The target was an OmpR/PhoB-type domain-containing protein from the Rhizobium/Agrobacterium group.

Target sequence: MKKSITPAPVFLKFTGYMIQDFEMFESLDGVLLLGLYHLTKKERNELNTFLASLLRSDISDRLIGDLWNTSNAEFGAEGKGIRWLLNRTVELIEGDDGTDGYYLRRS

Starting antibody Fv, numbered sequentially along each chain: VH: QVQLEQSGAEVKKPGSSVKVSCKASGPSSGKIIFSWVRQAPGQGLEWMGRIMVNNGNTNYAQKFQGRVTFTADKSTATSYMELRSLKSEDTAVYYCARRDSSISGPDADVWGLGTTVTVSS VL: DIVMTQSPLSLPVIPGEPASISCRSSQSLQDINGYTLLDWYLQKPGQSPQLLIYLVSKRFSGVPDRFSGSGSGTDFTLTISRVEAEDVGVYYCLQRTLEHIYTFGGGTKLEIK

Co-folded model of the target and the binder:
């Protein structure tokens, strides 16, 4: 029996915005921000709790890759690349001043 | 490149069900998402829904909700579309389609050749 | 589900002349971040559909530059700057929501006069 990670429900919601057309974003930050914009403040905190706990653990790149590949994301990548994406997501959440204005950049 | 192979033509009676298969072969990014699209004779394209093979998650167009079921087999990269309670207006070509994507964006748009389903009244 | 309305239904064109096809959605397709998931497909006679344009204006790989897309909100246009005989077929717009419910337009048949 192989280890697996049970994703938080908010992780499944978030990855639903990881759309296959992400090349149109000028950076991968764009697609991550698309997902974060569609979460409430409470949901962003729940996502951060899940991701921070996961990333502090000994989790292998393979298991992180497996987590992503069974998620609702429309694109795949190797686990090292997914680890980078998840760390970047945490950075974006934790860099937020706690208001929705940060994620609305244009407002 | 990815190729999509669909099951053969079917002739069905009203009230029965049909199950069409679609198998992906060739290289993959590890994510397999099929759309199912139909086209009645002389009519336009009609999106029925999609399935993510990796986790079995489905999204159905409202018109088909309750009548269609998509399933998938990860080990064979195959999706199945079952349409129940067939009527003559379900006579159509049924396509499966897949758009592969990568970190650099969509690289392929692949459609099956279609499966003709005829419902004779 | 979002309704997509195309016009015209039929578009006869002389080779070498431009063509323009319209698609209108029942509600705005623009995400607050400015991205719109609106694609264009061509179905040539006897063939499966093929992708021409995605994200309103991005040409898919191998699509000639005579094809272009534009629009925003509820109104979208596919333009062919110089129609060629190989361009005949039925053109469809497709909207894709972030909830993953898609809708085709009714189609526009391009034909040579």
């Amino acid at each position: 029996m192989k280890k697996s990670i049970t994703p938080a429900p908010v992780f499944l919601k978030f990855t639903g915005y990881m759309i296959q057309d992400f090349e149109m974003f000028e950076s991968l930050d764009g697609v991550l921000l698309l997902g974060l914009y569609h979460l409430t403040k409470k949901e962003r905190n729940e996502l951060n709790t899940f991701l921070a706990s996961l990333l502090r653990s000994d989790i292998s790149d393979r298991l992180i890759g497996d987590l992503w590949n069974t998620s609702n994301a429309e694109f795949g990548a190797e686990g090292k690349g997914i680890r980078w994406l998840l760390n970047r997501t945490v950075e974006l959440i934790e860099g937020d001043d706690g208001t929705d204005g940060y994620y609305l950049r244009r407002s | 490149q990815v190729q999509l192979e669909q099951s053969g033509a079917e002739v069905k009676k009203p009230g029965s069900s049909v199950k069409v298969s679609c198998k992906a072969s060739g290289p993959s990014s590890g994510k397999i998402i099929f759309s199912w699209v139909r086209q009645a004779p002389g009519q336009g394209l009609e999106w029925m829904g999609r399935i993510m093979v990796n986790n079995g998650n489905t999204n159905y167009a409202q018109k088909f909700q309750g009548r269609v079921t998509f399933t998938a087999d990860k080990s064979t990269a195959t999706s199945y579309m079952e349409l129940r309670s067939l009527k003559s207006e379900d006579t159509a070509v049924y396509y499966c389609a897949r758009r592969d994507s990568s970190i650099s964006g969509p690289d392929a748009d692949v459609w099956g050749l279609g499966t003709t389903v005829t419902v004779s009244s | 589900d979002i309704v997509m309305t195309q016009s015209p239904l039929s578009l006869p064109v002389i080779p070498g002349e431009p063509a323009s096809i319209s698609c209108r959605s029942s509600q705005s397709l623009q995400d607050i971040n400015g991205y719109t998931l609106l694609d264009w497909y061509l179905q040539k006679p006897g063939q499966s559909p093929q992708l021409l344009i995605y994200l309103v204006s991005k040409r898919f790989s191998g699509v000639p530059d005579r094809f272009s897309g534009s629009g925003s909100g509820t109104d979208f246009t596919l333009t062919i700057s110089r129609v060629e005989a190989e361009d005949v077929g039925v053109y469809y717009c497709l909207q894709r929501t972030l909830e993953h419910i898609y809708t085709f337009g009714g189609g526009t048949k391009l034909e040579i006069k």

All structures and outcomes were computed rather than measured, with each effect judged by comparing how the predicted interfaces scored.

## Design 1: VH 50 and VL 31

Replacing VH arginine 50 with glutamate and VL aspartate 31 with glutamate made the modelled interaction far weaker. VH Arg50 had formed a salt bridge with target Glu74, and VL Asp31 a hydrogen bond with target His38. The variant could not be placed reliably, so its contacts were unknown, but an acid facing Glu74 plausibly turned attraction into repulsion. The starting antibody remained the template.

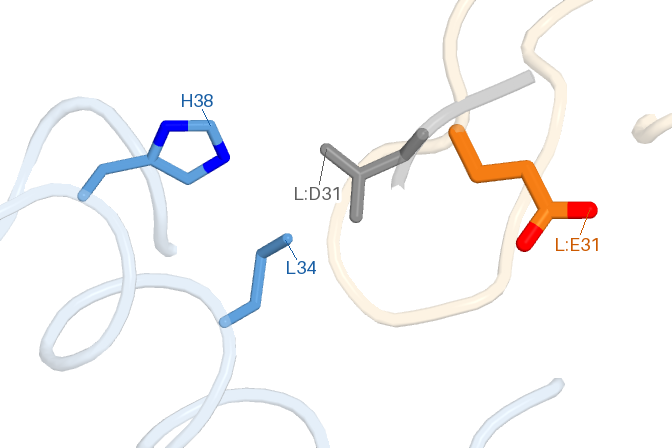
VL aspartate 31 (gray) to glutamate (orange), overlaid on the template's pose, with target Leu34 and His38 (blue). The close-ups each come from a single predicted structure, whose polar contacts are dashed; the text follows the consensus of the predictions, so the two can differ.

## Design 2: VH 103 and VL 33

VH isoleucine 103 to leucine, with VL asparagine 33 to leucine, left predicted affinity about the same. Either isomer at VH 103 lay against target Phe22. VL Leu33 packed against target Leu34 and Tyr37, which the asparagine had only grazed, but the added nonpolar contact brought no evident net gain. Neither replacement was kept.

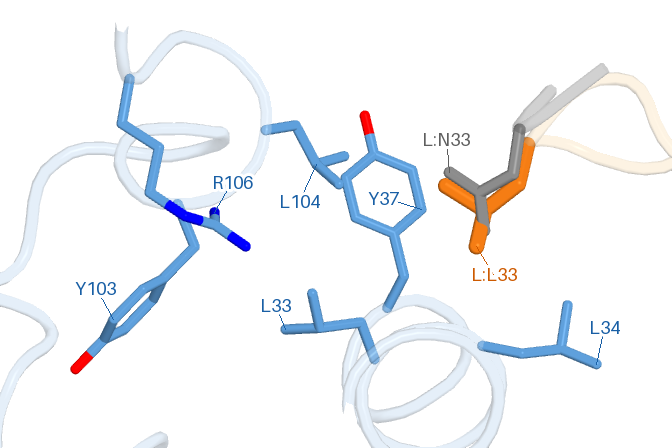
VL asparagine 33 to leucine, near target Leu34, Tyr37 and Arg106.

## Design 3: VH 50 and VH 102

A design combining VH arginine 50 to leucine with VH serine 102 to glycine was predicted to bind far worse and was discarded. No dependable pose emerged. Leucine could not reproduce the salt bridge to target Glu74, whereas VH Ser102 had only brushed target Phe22. Loss of the positive charge was thus the likelier cause, although glycine may also have loosened CDR-H3.

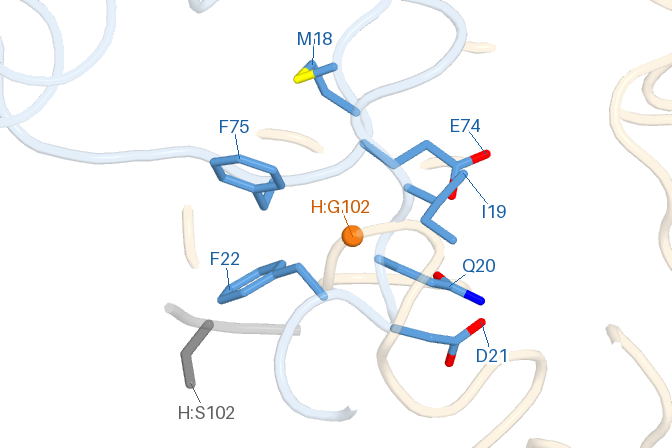
VH serine 102 to glycine, overlaid on the template's pose, with target residues including Gln20, Phe22 and Glu74.

## Design 4: VH 101 and VL 31

With VH serine 101 to histidine and VL aspartate 31 to valine, predicted affinity was higher. The histidine preserved the packing against target Gln20, and its longer polar side chain reached target Glu23 to form a hydrogen bond. VL Val31 gave up the bond to target His38 and scarcely met the target, but neighbouring VL Ile32 gained packing against target Phe25 and Leu34. Either replacement could have been responsible, and both entered the template.

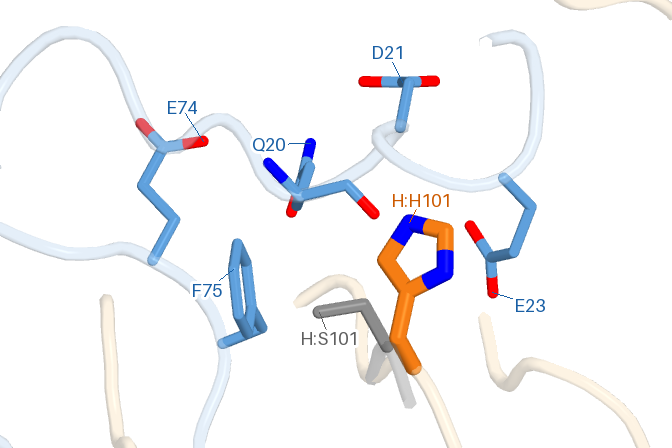
VH serine 101 to histidine, near target Gln20, Asp21 and Glu23.

## Design 5: VL 98

The single replacement of VL leucine 98 to alanine was far inferior by the score. In CDR-L3, the leucine had spanned target Tyr17 and Leu34, while alanine reached only Tyr17. Its methyl group probably left a hydrophobic space unfilled between these helical residues. The template kept its leucine.

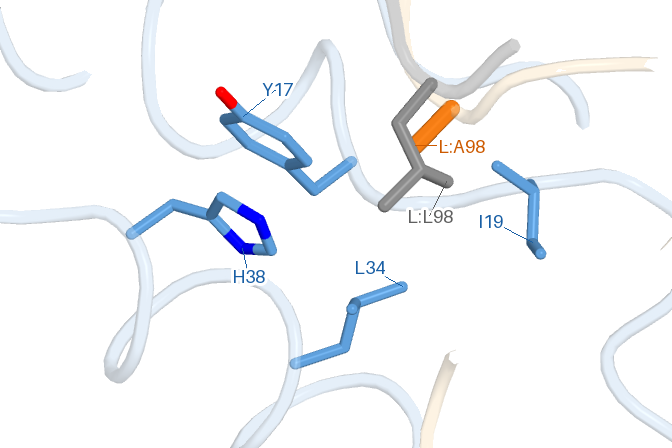
VL leucine 98 to alanine, with target Tyr17, Ile19, Leu34 and His38.

## Design 6: VL 96

The modelled interaction got stronger on changing VL arginine 96 to lysine. Both residues formed a salt bridge with target Asp21, so that contact alone did not explain the difference. The gains appeared in CDR-H3, where VH Arg99 acquired packing and a backbone hydrogen bond with target Gln20, and VH His101 settled against target Phe22. Lysine's smaller charged group may have let the adjacent loop fit more closely. This design became the template.

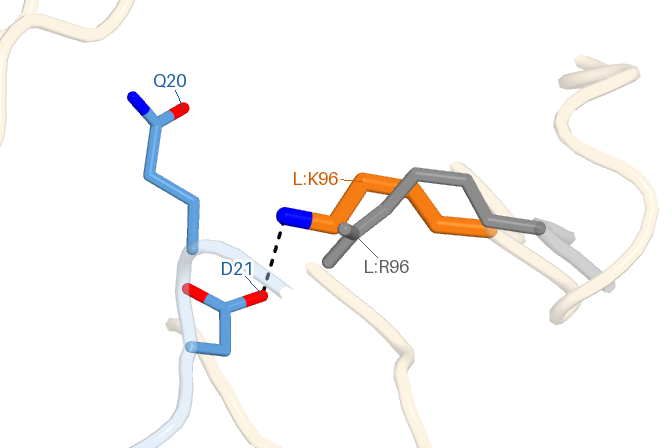
VL arginine 96 to lysine, beside target Gln20 and Asp21.

## Design 7: VH 101 and VL 33

Returning VH histidine 101 to serine while changing VL asparagine 33 to leucine lowered predicted affinity. Serine still contacted target Gln20 and Gly76, but lacked the histidine's packing against Phe22 and Glu23 and its hydrogen bonds to Glu23 and the Gln20 backbone. At VL 33, a hydrogen bond to the backbone of target Leu104 gave way to contact with target Gly30. VL His100 also lost its bond to target Gly16. Losses in both chains probably contributed, and the template was unchanged.

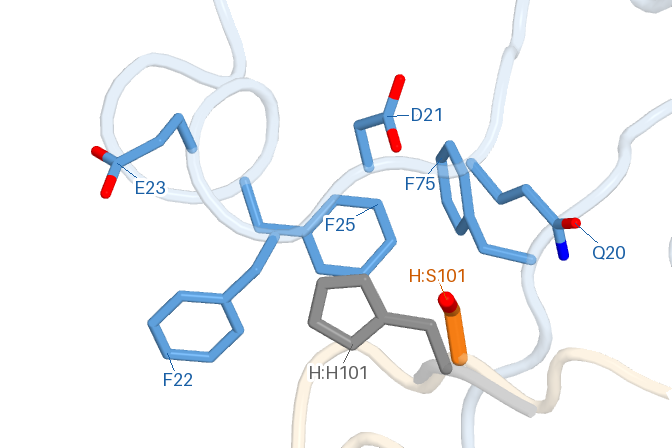
VH histidine 101 to serine, near target Gln20, Phe22 and Glu23.

## Design 8: VH 55 and VH 103

VH asparagine 55 to leucine and VH isoleucine 103 to tryptophan together gave a far weaker modelled interaction. The amide of VH Asn55 had hydrogen-bonded to target Asn72 and the backbone of Thr70 and Ser71, whereas leucine could offer only packing. The tryptophan kept target Leu28 and Phe75 but exchanged Ala77 and Leu85 for Phe22, and CDR-H3 lost its backbone hydrogen bonds with target Gly76. Unsatisfied polar groups and an oversized ring were both plausible causes. Neither replacement was carried forward.

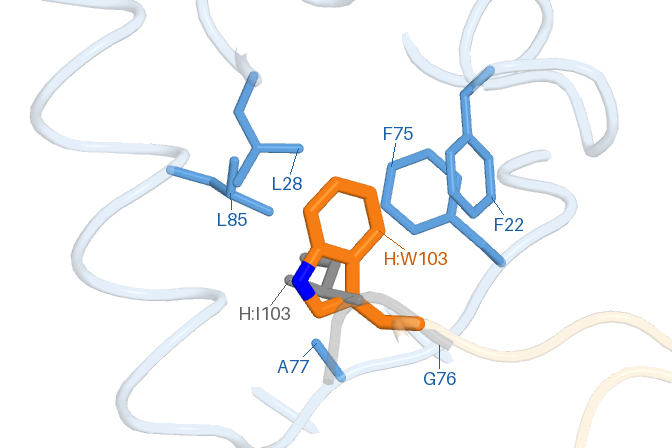
VH isoleucine 103 to tryptophan, among target Phe22, Leu28, Phe75, Gly76, Ala77 and Leu85.

## Design 9: VH 29 and VL 100

The pairing of VH serine 29 to tyrosine with VL histidine 100 to proline was predicted to bind worse and was set aside. VH Ser29 had hardly reached target Gly76, and tyrosine found no stable partner. VL His100 had hydrogen-bonded to target Glu74 and the Gly16 backbone, which proline's side chain could not do. That loss seemed the likelier explanation, despite new packing of VH Met52 against Glu74.

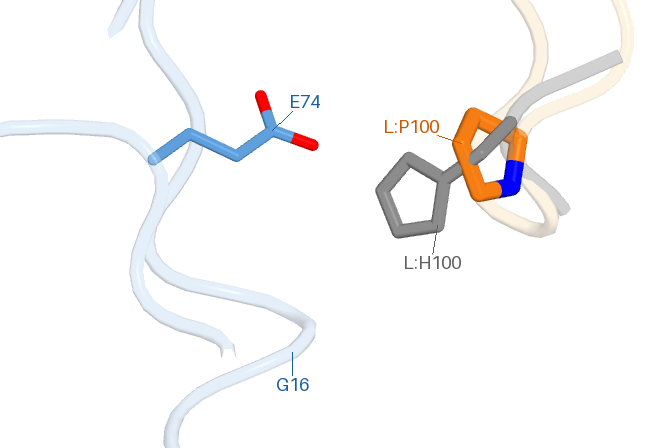
VL histidine 100 to proline, with target Gly16 and Glu74.

## Design 10: VH 33 and VL 37

VH isoleucine 33 to leucine, with VL leucine 37 to isoleucine, was superior by the score. VH 33 still rested on target Glu74, while VL 37 kept target Asp21 and shifted from Ile19 to Met24. VL Tyr54 and VL Leu55 gained packing against target Glu23, although VH Arg99 lost its salt bridge to Asp21 and VH His101 its hydrogen bond to Glu23. Altered branching may have improved the fit, but these mixed changes gave no clear explanation. Both replacements joined the template.

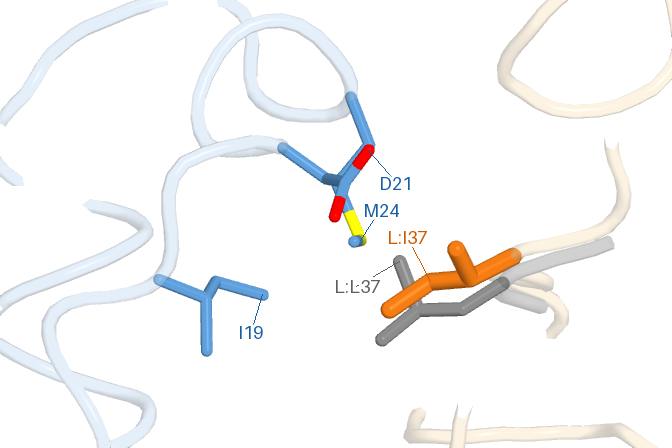
VL leucine 37 to isoleucine, with target Ile19, Asp21 and Met24.

## Design 11: VH 30

Predicted affinity was essentially unchanged by VH glycine 30 to serine. The glycine had skimmed target Asn69, and serine added only glancing contact with target Gly76 and Ala77. Hydrogen bonds elsewhere in VH were both gained and lost, apparently in balance. The template retained glycine.

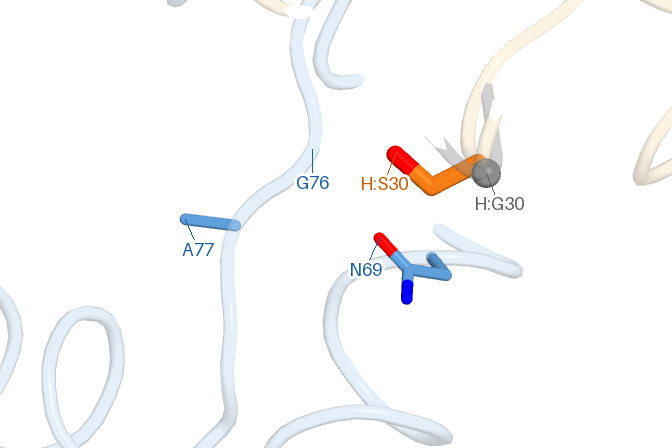
VH glycine 30 to serine, near target Asn69, Gly76 and Ala77.

## Design 12: VH 102 and VL 55

A design with VH serine 102 to threonine and VL leucine 55 to proline scored about level with the template. Threonine lay against target Gly76 as serine had. Proline kept target Met24 but relinquished Asp21 and Glu23, a loss perhaps offset by new contacts such as a salt bridge from VL Lys58 to Glu23. The pair was not adopted.

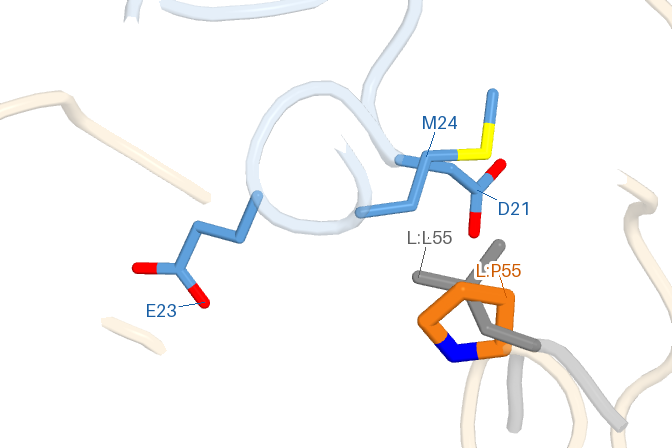
VL leucine 55 to proline, with target Asp21, Glu23 and Met24.

## Design 13: VH 55 and VL 31

Predicted affinity was far lower with VH asparagine 55 to leucine and VL valine 31 to leucine. VL 31 made only marginal contact before and after. VH Leu55 again forfeited the hydrogen bonds to target Thr70, Ser71 and Asn72, and VH Asn54 and VH Asn57 lost theirs to target Asn69 and Asn72, respectively. Together with design 8, this pointed to the polar network of CDR-H2 as the probable cause. The template stood.

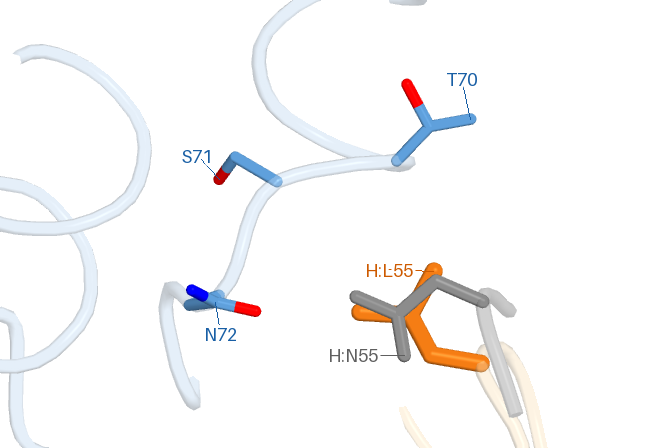
VH asparagine 55 to leucine, beside target Thr70, Ser71 and Asn72.

## Design 14: VH 50 and VH 55

Changing VH arginine 50 to lysine and VH asparagine 55 to lysine weakened the modelled interaction greatly. VH Lys50 maintained the salt bridge with target Glu74. VH Lys55, however, only grazed target Leu12 and Thr70 to Asn72, and the hydrogen bonds from VH Asn54 and VH Asn57 disappeared again. A long, flexible amine was probably a poor substitute for the compact amide, though a cost at VH 50 could not be excluded. Both replacements were dropped.

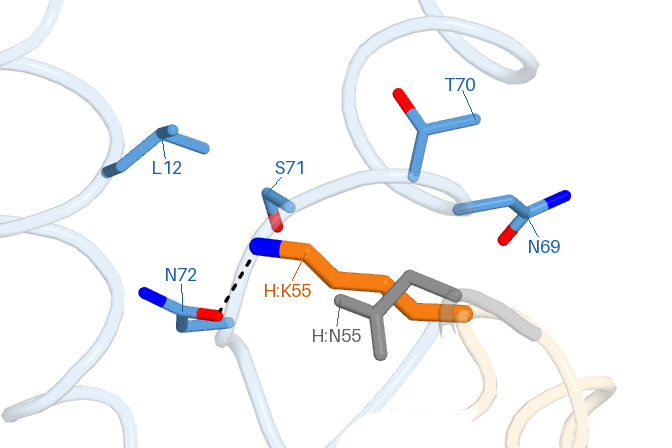
VH asparagine 55 to lysine, with target Leu12, Asn69, Thr70, Ser71 and Asn72.

## The final template

Design 10 was the best overall and was predicted to bind far better than the starting antibody. It carried VH Leu33 and His101, together with VL Val31, Ile37 and Lys96.

Final sequence: VH: QVQLEQSGAEVKKPGSSVKVSCKASGPSSGKILFSWVRQAPGQGLEWMGRIMVNNGNTNYAQKFQGRVTFTADKSTATSYMELRSLKSEDTAVYYCARRDHSISGPDADVWGLGTTVTVSS VL: DIVMTQSPLSLPVIPGEPASISCRSSQSLQVINGYTILDWYLQKPGQSPQLLIYLVSKRFSGVPDRFSGSGSGTDFTLTISRVEAEDVGVYYCLQKTLEHIYTFGGGTKLEIK

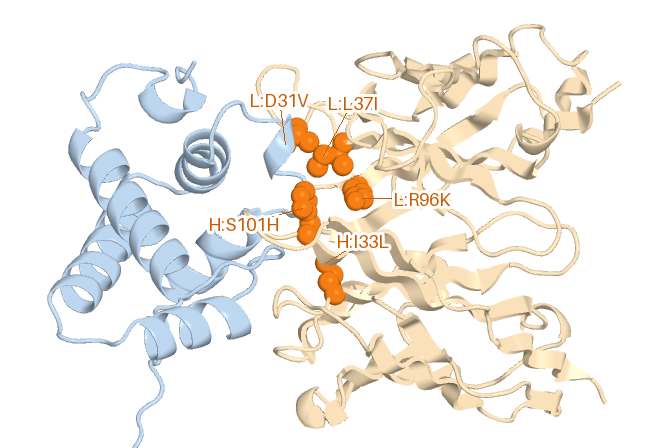
The final complex, with the target in pale blue, the binder in pale orange and side chains that differ from the start as orange spheres.

Along the target stretch from Trp68 to Glu74, the predictions favored precisely placed polar groups. VH Lys31 bonded to the target backbone, asparagines at VH 54, 55 and 57 formed a hydrogen-bond network, and VH Arg50 and VL His100 engaged Glu74. Around target Gln20 to Glu23, they favored lysine over arginine at VL 96 and, less certainly, histidine over serine at VH 101.

On the nonpolar surfaces they favored medium-sized aliphatic side chains: VL Leu98 against target Tyr17, Ile19 and Leu34, and VH Ile103 against target Leu28 and Phe75. VL Ile32 and VL Tyr35, never varied, covered the patch around target Phe25. VH Leu33 and VL Ile37 were supported only as a pair.

The changes to avoid, by these predictions, were shortening VL Leu98 to alanine, removing the positive charge at VH 50 and replacing the amide at VH 55, although only the first was tested alone. Tryptophan at VH 103 and proline at VL 100 were also suspect, each on the evidence of one paired replacement.